Substitutions in a minibinder against a mosquito odorant-binding protein

The target is general odorant-binding protein 57e-like from Uranotaenia lowii.

Target sequence: MNRIFNFLVIIAMIGVFGQEAPPRKYTEAHLLEVQQLNQQCATENNISNDTMLQFMNNSPGGKIPESRSFSCFLGCVYQAMEYVSPDGQILRESIREKWTTVYTRESVEKVLNSCGSVGGTDLCERSYSLYSCYDDIKTVVEPIVKID

Starting binder sequence: SSKLSKEKQEEIVVDLFGQYMPAEAYGITLALVEIYKKVGKPDEEEVKEEIREYIKKHPDFARAVEYIMKKYGISEDQILDAILRYVKLVDKNQ

Computed backbone of the complex, before any changes:
Amino acid sequence: MNRIFNFLVIIAMIGVFGQEAPPRKYTEAHLLEVQQLNQQCATENNISNDTMLQFMNNSPGGKIPESRSFSCFLGCVYQAMEYVSPDGQILRESIREKWTTVYTRESVEKVLNSCGSVGGTDLCERSYSLYSCYDDIKTVVEPIVKID
Amino acid sequence: SSKLSKEKQEEIVVDLFGQYMPAEAYGITLALVEIYKKVGKPDEEEVKEEIREYIKKHPDFARAVEYIMKKYGISEDQILDAILRYVKLVDKNQ
Repeated sequence: MNRIFNFLVIIAMIGVFGQEAPPRKYTEAHLLEVQQLNQQCATENNISNDTMLQFMNNSPGGKIPESRSFSCFLGCVYQAMEYVSPDGQILRESIREKWTTVYTRESVEKVLNSCGSVGGTDLCERSYSLYSCYDDIKTVVEPIVKID
Repeated sequence: SSKLSKEKQEEIVVDLFGQYMPAEAYGITLALVEIYKKVGKPDEEEVKEEIREYIKKHPDFARAVEYIMKKYGISEDQILDAILRYVKLVDKNQ
């Protein structure tokens, strides 16, 4: 029986084995885990549910404006998801690996080409820059879906 | 009937919110949970009606919903059923 460690090693070395593995599916359970991470990060950055809803209401259909609390909230989430390092470096290979489980490879490369070098002086600012850059181009990003 | 299976509703929700970065999906989900809480649990048709009003007022989310409608060949009402099921689940896990 395969151990969890061996399974993860096989996934990481897909190209070495010379066969195209099916994309990992982003499940509803994973979606709920990400929601919980966001709630924890909001609490840590003093963003109540009411404050988050105010941010949303003030930005209908658009980008939430930059603020220190929101940017650091993003920094908390993106660091935990390994999109950015603790010092704000955009983790391009980590993003590529994780996002190709949800988005097409072409979409992920487009995001990295456009947004992989965003500026900022710290984790919070660079995380907001990544958020803002992605929001500007997200209409060209295509999720991976199961086709019947 | 045009009722979607639970498995299909899960797929729709994942695909719908998969169009967003985690923080954006979180904010939208909070707004939808707030609608659900304010209307009250026994009146699911009123909740769905309020979610339709949210879609009308938020063009970016309306576009995401329209994408799903075209991709799966399903109605807005079927997507609202999937959203409502998910929102109830999120509310219970809080």

All structures and effects described here are computed, and none is measured by experiment.

Q: Is predicted binding better after Y26L in the starting binder?

A: No, it is far worse. In helix 2, the binder's Y26 lies against target Q35, N38, Q39, M52 and F73. Leucine keeps only N38 and F73, the binder shifts, and its E24 loses a salt bridge to target K138. This broad patch probably needs a large, flat ring. The starting design remains the baseline.

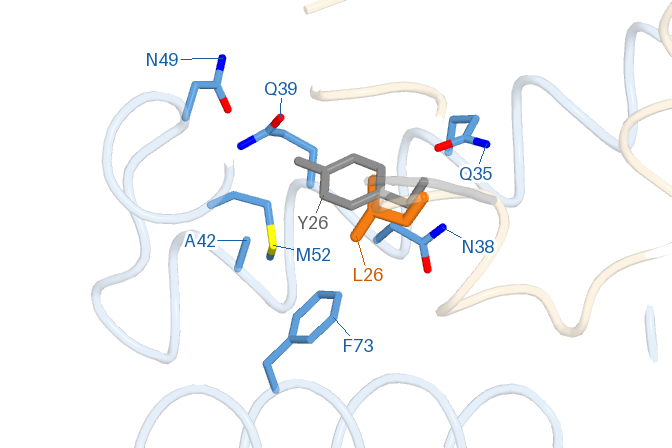
Y26L, with the old side chain in gray, the new one in orange, and target residues including Q35, N38, Q39, M52 and F73 in blue. Throughout, dashed lines are the polar contacts of just the one model drawn; a bond that most other predictions lack is treated as absent in the text.

Q: With E10D and E24D together, is modelled binding tighter, looser or the same?

A: Looser. In helix 1, binder D10 stops packing against target E28 but stays near its like charge. In helix 2, D24 loses the salt bridge to target K138 and only grazes Y131. Aspartate may be too short, though neither substitution is tested alone. Both are dropped.

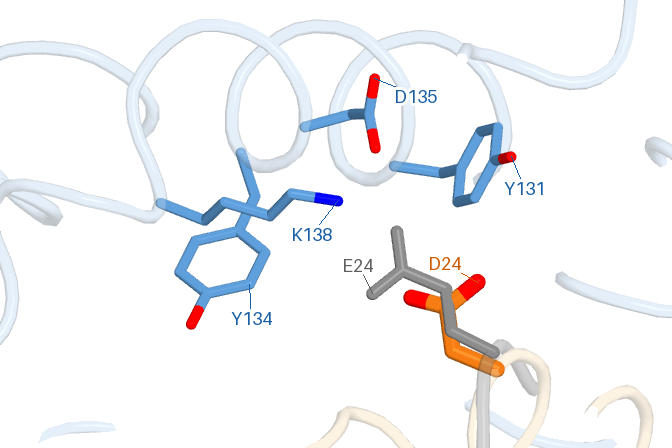
E24D near target Y131, Y134, D135 and K138.

Q: What is the predicted binding consequence of Y86G?

A: Greatly reduced binding. The binder's Y86, in helix 5, covers target E28, L31 and L32. Glycine makes no lasting contact, the binder moves, and its V14 and F17 lose contacts too. The ring appears to anchor this region, and the baseline keeps it.

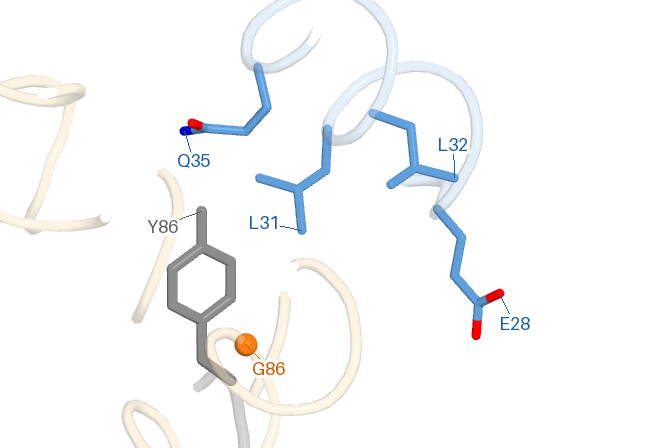
Y86G near target E28, L31, L32 and Q35.

Q: How is computed binding affected by M69L?

A: Positively. Neither methionine nor leucine at this helix 4 position makes steady contact with the target. Binder L30 gains packing against target L53, so the effect may be indirect, but the contacts do not establish a cause. This mutant becomes the baseline.

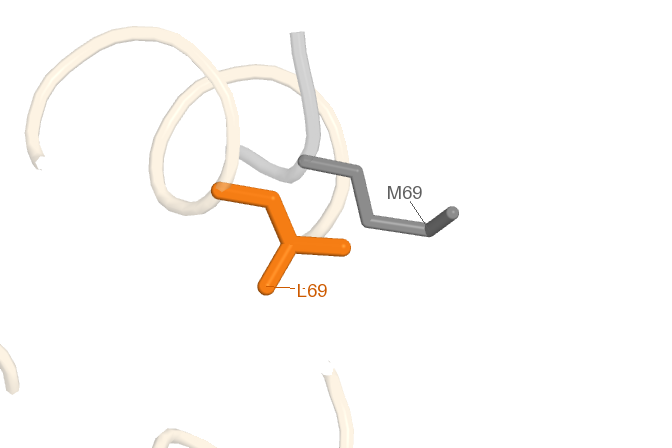
M69L, with no target residue close enough to draw.

Q: Is predicted binding better after Y26H and Y86T?

A: No, it is much worse. The binder shifts: H26 leaves the tyrosine's patch, including a hydrogen bond to target Q39, and meets target N58 instead. T86 only brushes target L53 and N57. Losing both large rings plausibly unseats the binder, though their shares cannot be separated. The baseline stands.

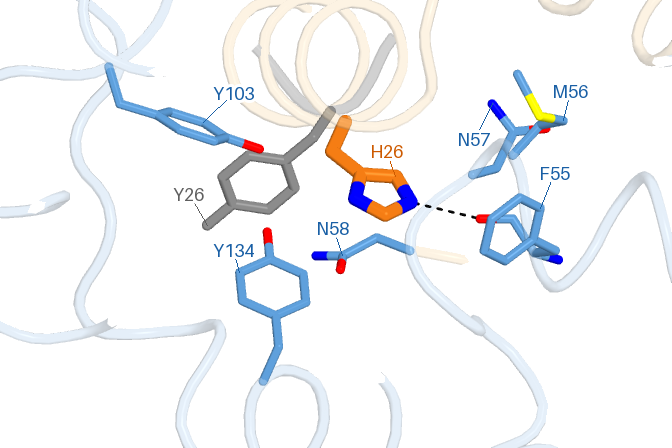
Y26H, with the old binder laid onto the new pose, near target M56, N57 and N58.

Q: Do E11L and R85T make modelled binding tighter, looser or the same?

A: Much looser. The binder's E11, in helix 1, only grazes target K146, and leucine has no steady partner. In helix 5, threonine removes R85's salt bridge to target E28. That lost charge pair is the likelier cause, but it is not isolated. Neither substitution is kept.

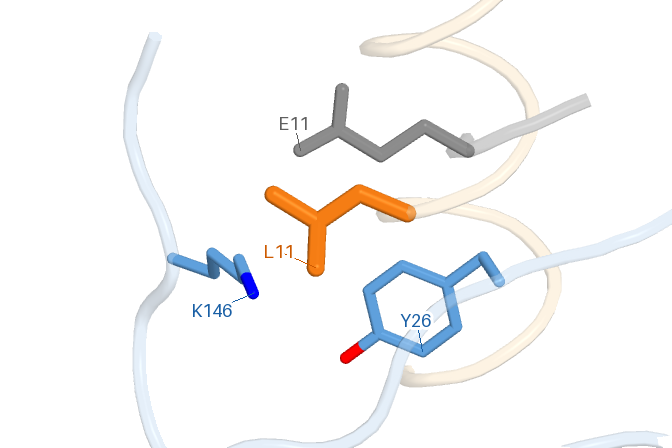
E11L near target Y26 and K146.

Q: What does Y86V mean for predicted binding?

A: Greatly reduced binding. Valine scarcely reaches target E28 and gives up L31 and L32, while binder F17 also loses target L31. Taken with the glycine mutant, this suggests that the site needs reach and area, which a small hydrophobic group cannot supply. Y86 stays.

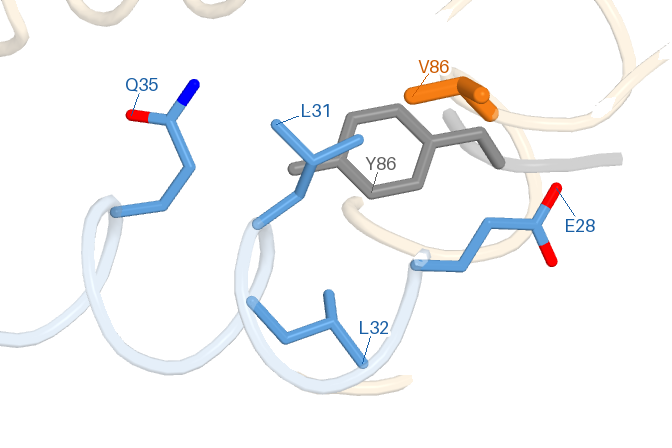
Y86V near target E28, L31, L32 and Q35.

Q: How is computed binding affected by T29Y and D60Q?

A: Very negatively. In helix 2, binder Y29 contacts target Q35 just as threonine does, gaining no partner for its bulk. In helix 4, neutral Q60 cannot keep D60's salt bridge to target K138. Either crowding or the lost charge could be responsible. The baseline is unchanged.

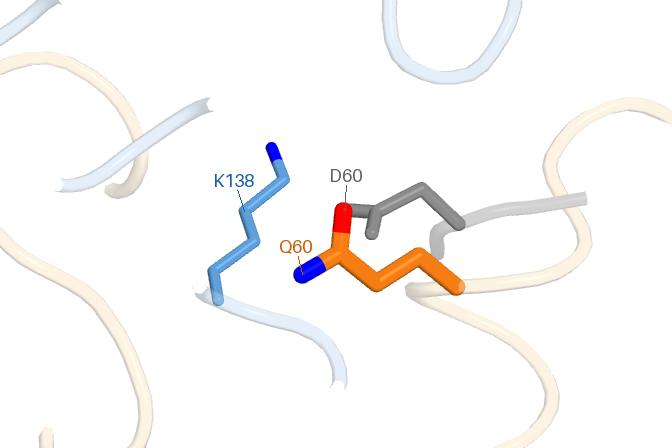
D60Q near target K138.

Q: Is predicted binding better after Y26V and E34L?

A: No, it is far worse. Binder V26 touches target V34, Q35 and N38 but loses Q39, M52 and F73. L34, also in helix 2, keeps target L53 and adds N49. The result fits a need for a large ring at binder position 26, although E34L may contribute. Both are discarded.

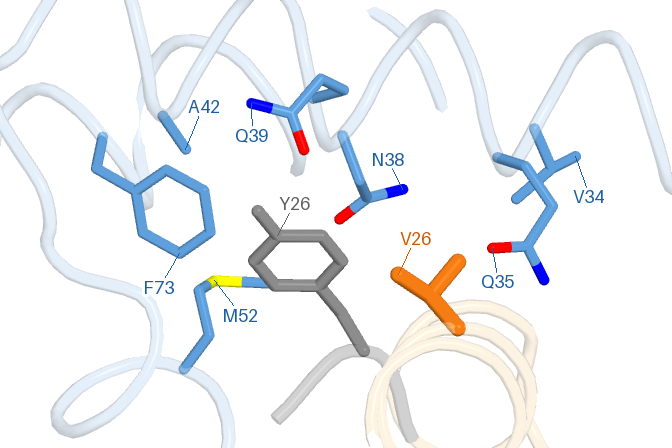
Y26V near target V34, Q35, N38, Q39, M52 and F73.

Q: With V13A and V14L, is modelled binding tighter, looser or the same?

A: Much looser. In helix 1, binder position 13 is marginal with either side chain. L14 keeps target Y26 and T27 but trades E28 for L31, which binder F17 no longer contacts. The larger leucine may displace its neighbour, but the pair leaves this uncertain. Both valines stay.

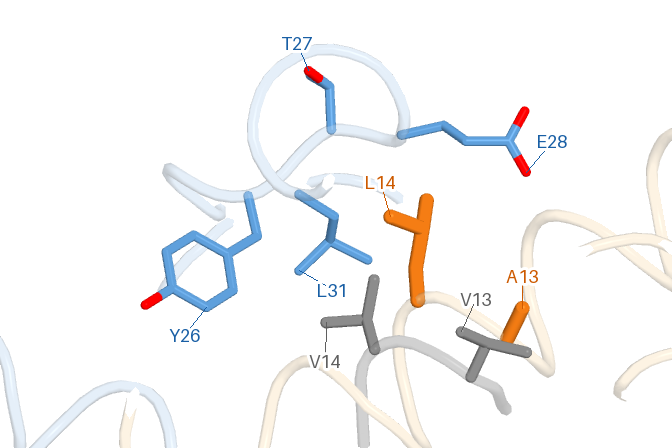
V13A and V14L near target Y26, T27, E28 and L31.

Q: What is the predicted binding consequence of Y67I?

A: Essentially unaltered binding. In helix 4 of the binder, isoleucine rests against target P143 as tyrosine does. A nonpolar surface seems sufficient here, with no need for a ring. Without a gain, the baseline keeps Y67.

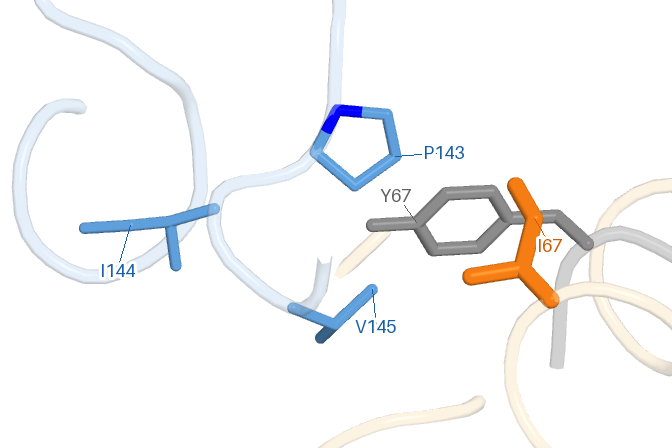
Y67I near target P143, I144 and V145.

Q: How is computed binding affected by E11W and Q19L?

A: Hardly at all. Binder W11 merely brushes target R24. L19, in helix 1, keeps the packing on target P143 and a backbone hydrogen bond to Y103, but loses the one to Y134. Binder Y20 also loses its backbone bond to target Y103, so these two lost bonds look dispensable. Neither substitution is adopted.

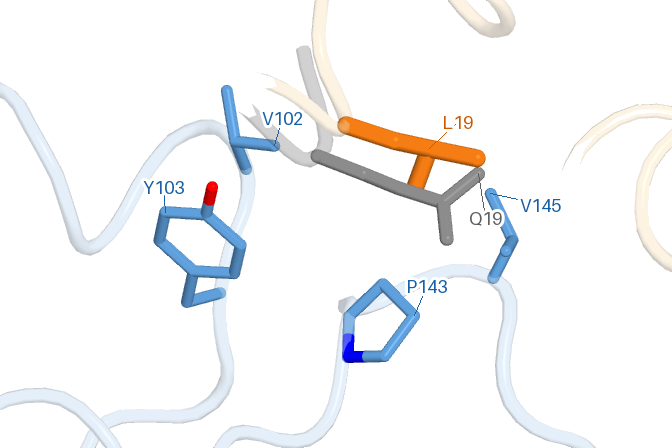
Q19L near target V102, Y103, P143 and V145.

Q: Is predicted binding better after A23Q and Y26F?

A: Better, yes. In helix 2, binder A23 touches only target F73, whereas glutamine also reaches L74 and Y78 and hydrogen-bonds to Y78. Binder F26 loses target F73 and the hydrogen bond to Q39, but still covers Q35, N38, Q39 and M52 and adds a backbone bond to Q35. Fuller packing beside a preserved ring may explain the gain, though neither substitution earns the credit alone. Both enter the baseline.

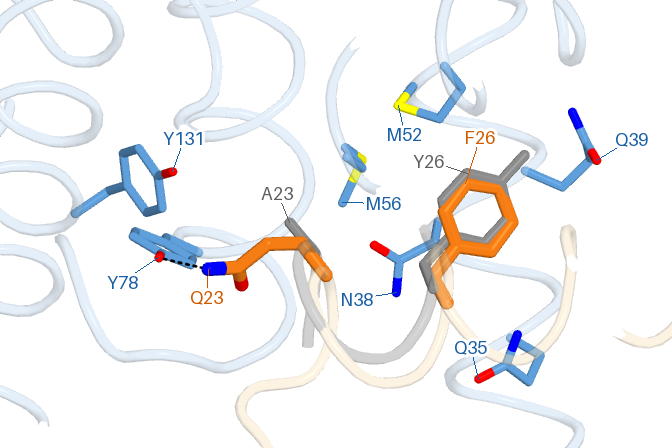
A23Q and Y26F near target Q35, N38, Q39, M52 and Y78.

Q: Do F17A and Q23R make modelled binding tighter, looser or the same?

A: Much looser. Binder A17, in helix 1, still touches target L31, with less surface to offer. R23 abandons target F73, L74 and Y78 for M56 and Y131, and binder M21 loses target Y78 and Y134. A long, charged side chain may fit this largely hydrophobic site poorly, but the missing ring could matter too. The baseline holds.

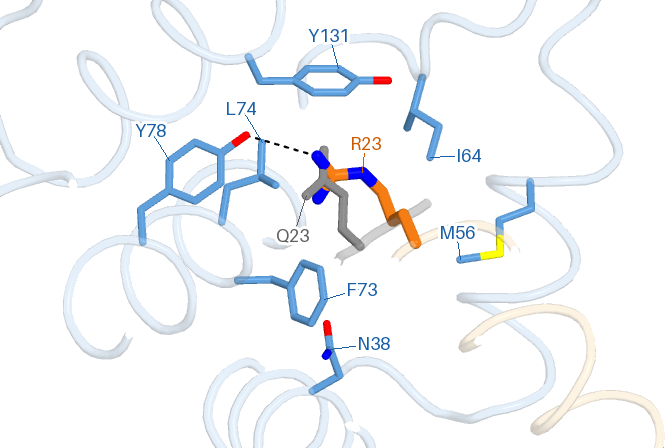
Q23R near target M56, F73, L74, Y78 and Y131.

Q: What does Q19I mean for predicted binding?

A: Little or no change. The binder's hydrogen bond to target Y103 comes from the backbone and survives, which probably explains why isoleucine, like leucine, is tolerated. Q19 is retained.

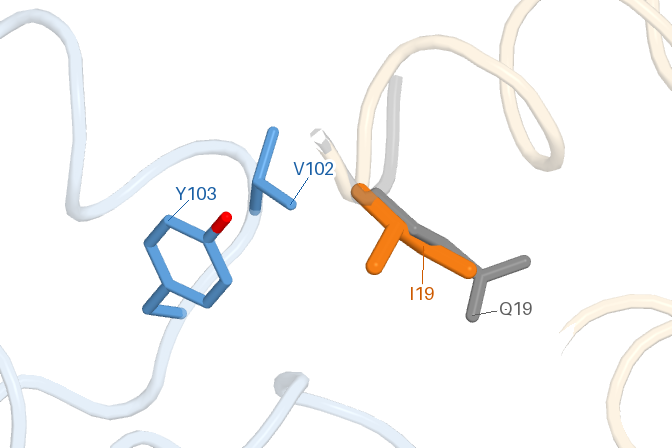
Q19I near target V102 and Y103.

Q: How is computed binding affected by V65A?

A: It isn't, really. This helix 4 position has no steady target contact before or after. Elsewhere, binder M21 and E24 gain contacts with target Y131, while F26 loses its backbone bond to target Q35 and L30 loses target L53. These changes may offset one another. V65 stays.

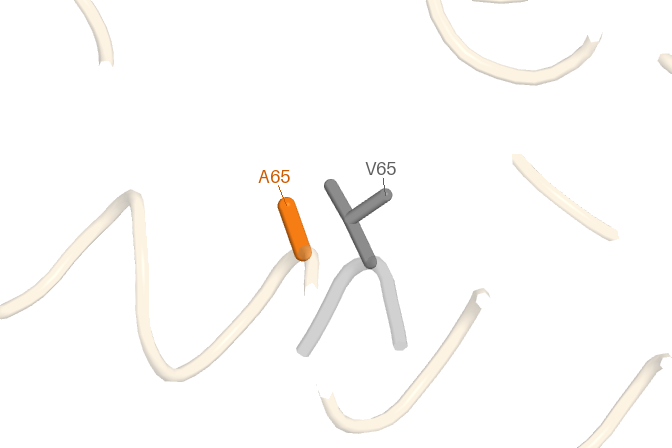
V65A, with no target residue close enough to draw.

Q: Is predicted binding better after H58V?

A: No, it is about the same. The binder's H58 sits in a loop and only skims target N57, so little seems lost when valine lets that contact go. The baseline keeps H58.

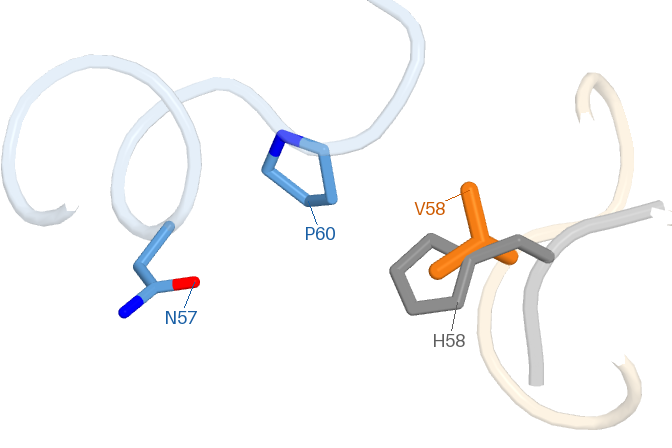
H58V near target N57 and P60.

The best design carries A23Q, Y26F and M69L. It has a confidently modelled interface and is predicted to bind far better than the starting binder.

Final binder sequence: SSKLSKEKQEEIVVDLFGQYMPQEAFGITLALVEIYKKVGKPDEEEVKEEIREYIKKHPDFARAVEYILKKYGISEDQILDAILRYVKLVDKNQ

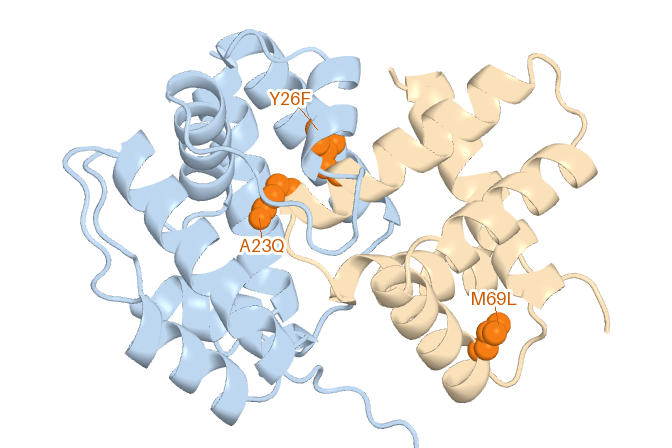
The final complex, with the target in pale blue, the binder in pale orange, and side chains that differ from the start as orange spheres.

The predictions favor large aromatic side chains at two binder positions: phenylalanine or tyrosine at 26, against target Q35, N38, Q39 and M52, and tyrosine at 86, over target E28, L31 and L32. They also favor glutamine at 23, reaching target F73, L74 and Y78, in combination with F26, and leucine at 69, away from the interface. Binder M21 sits among target Y78, Y83, W99 and Y134, but is never varied.

On the weaker evidence of paired substitutions, the models favor keeping the binder's V14 and F17 for nonpolar packing, R85 opposite target E28, and E24 opposite target K138. Binder positions 19, 58, 65 and 67 tolerate the replacements tried. Above all, the predictions argue against smaller side chains at 26 or 86, and they suggest caution with arginine at 23, added bulk at 14 or 29, and substitutions that break salt bridges.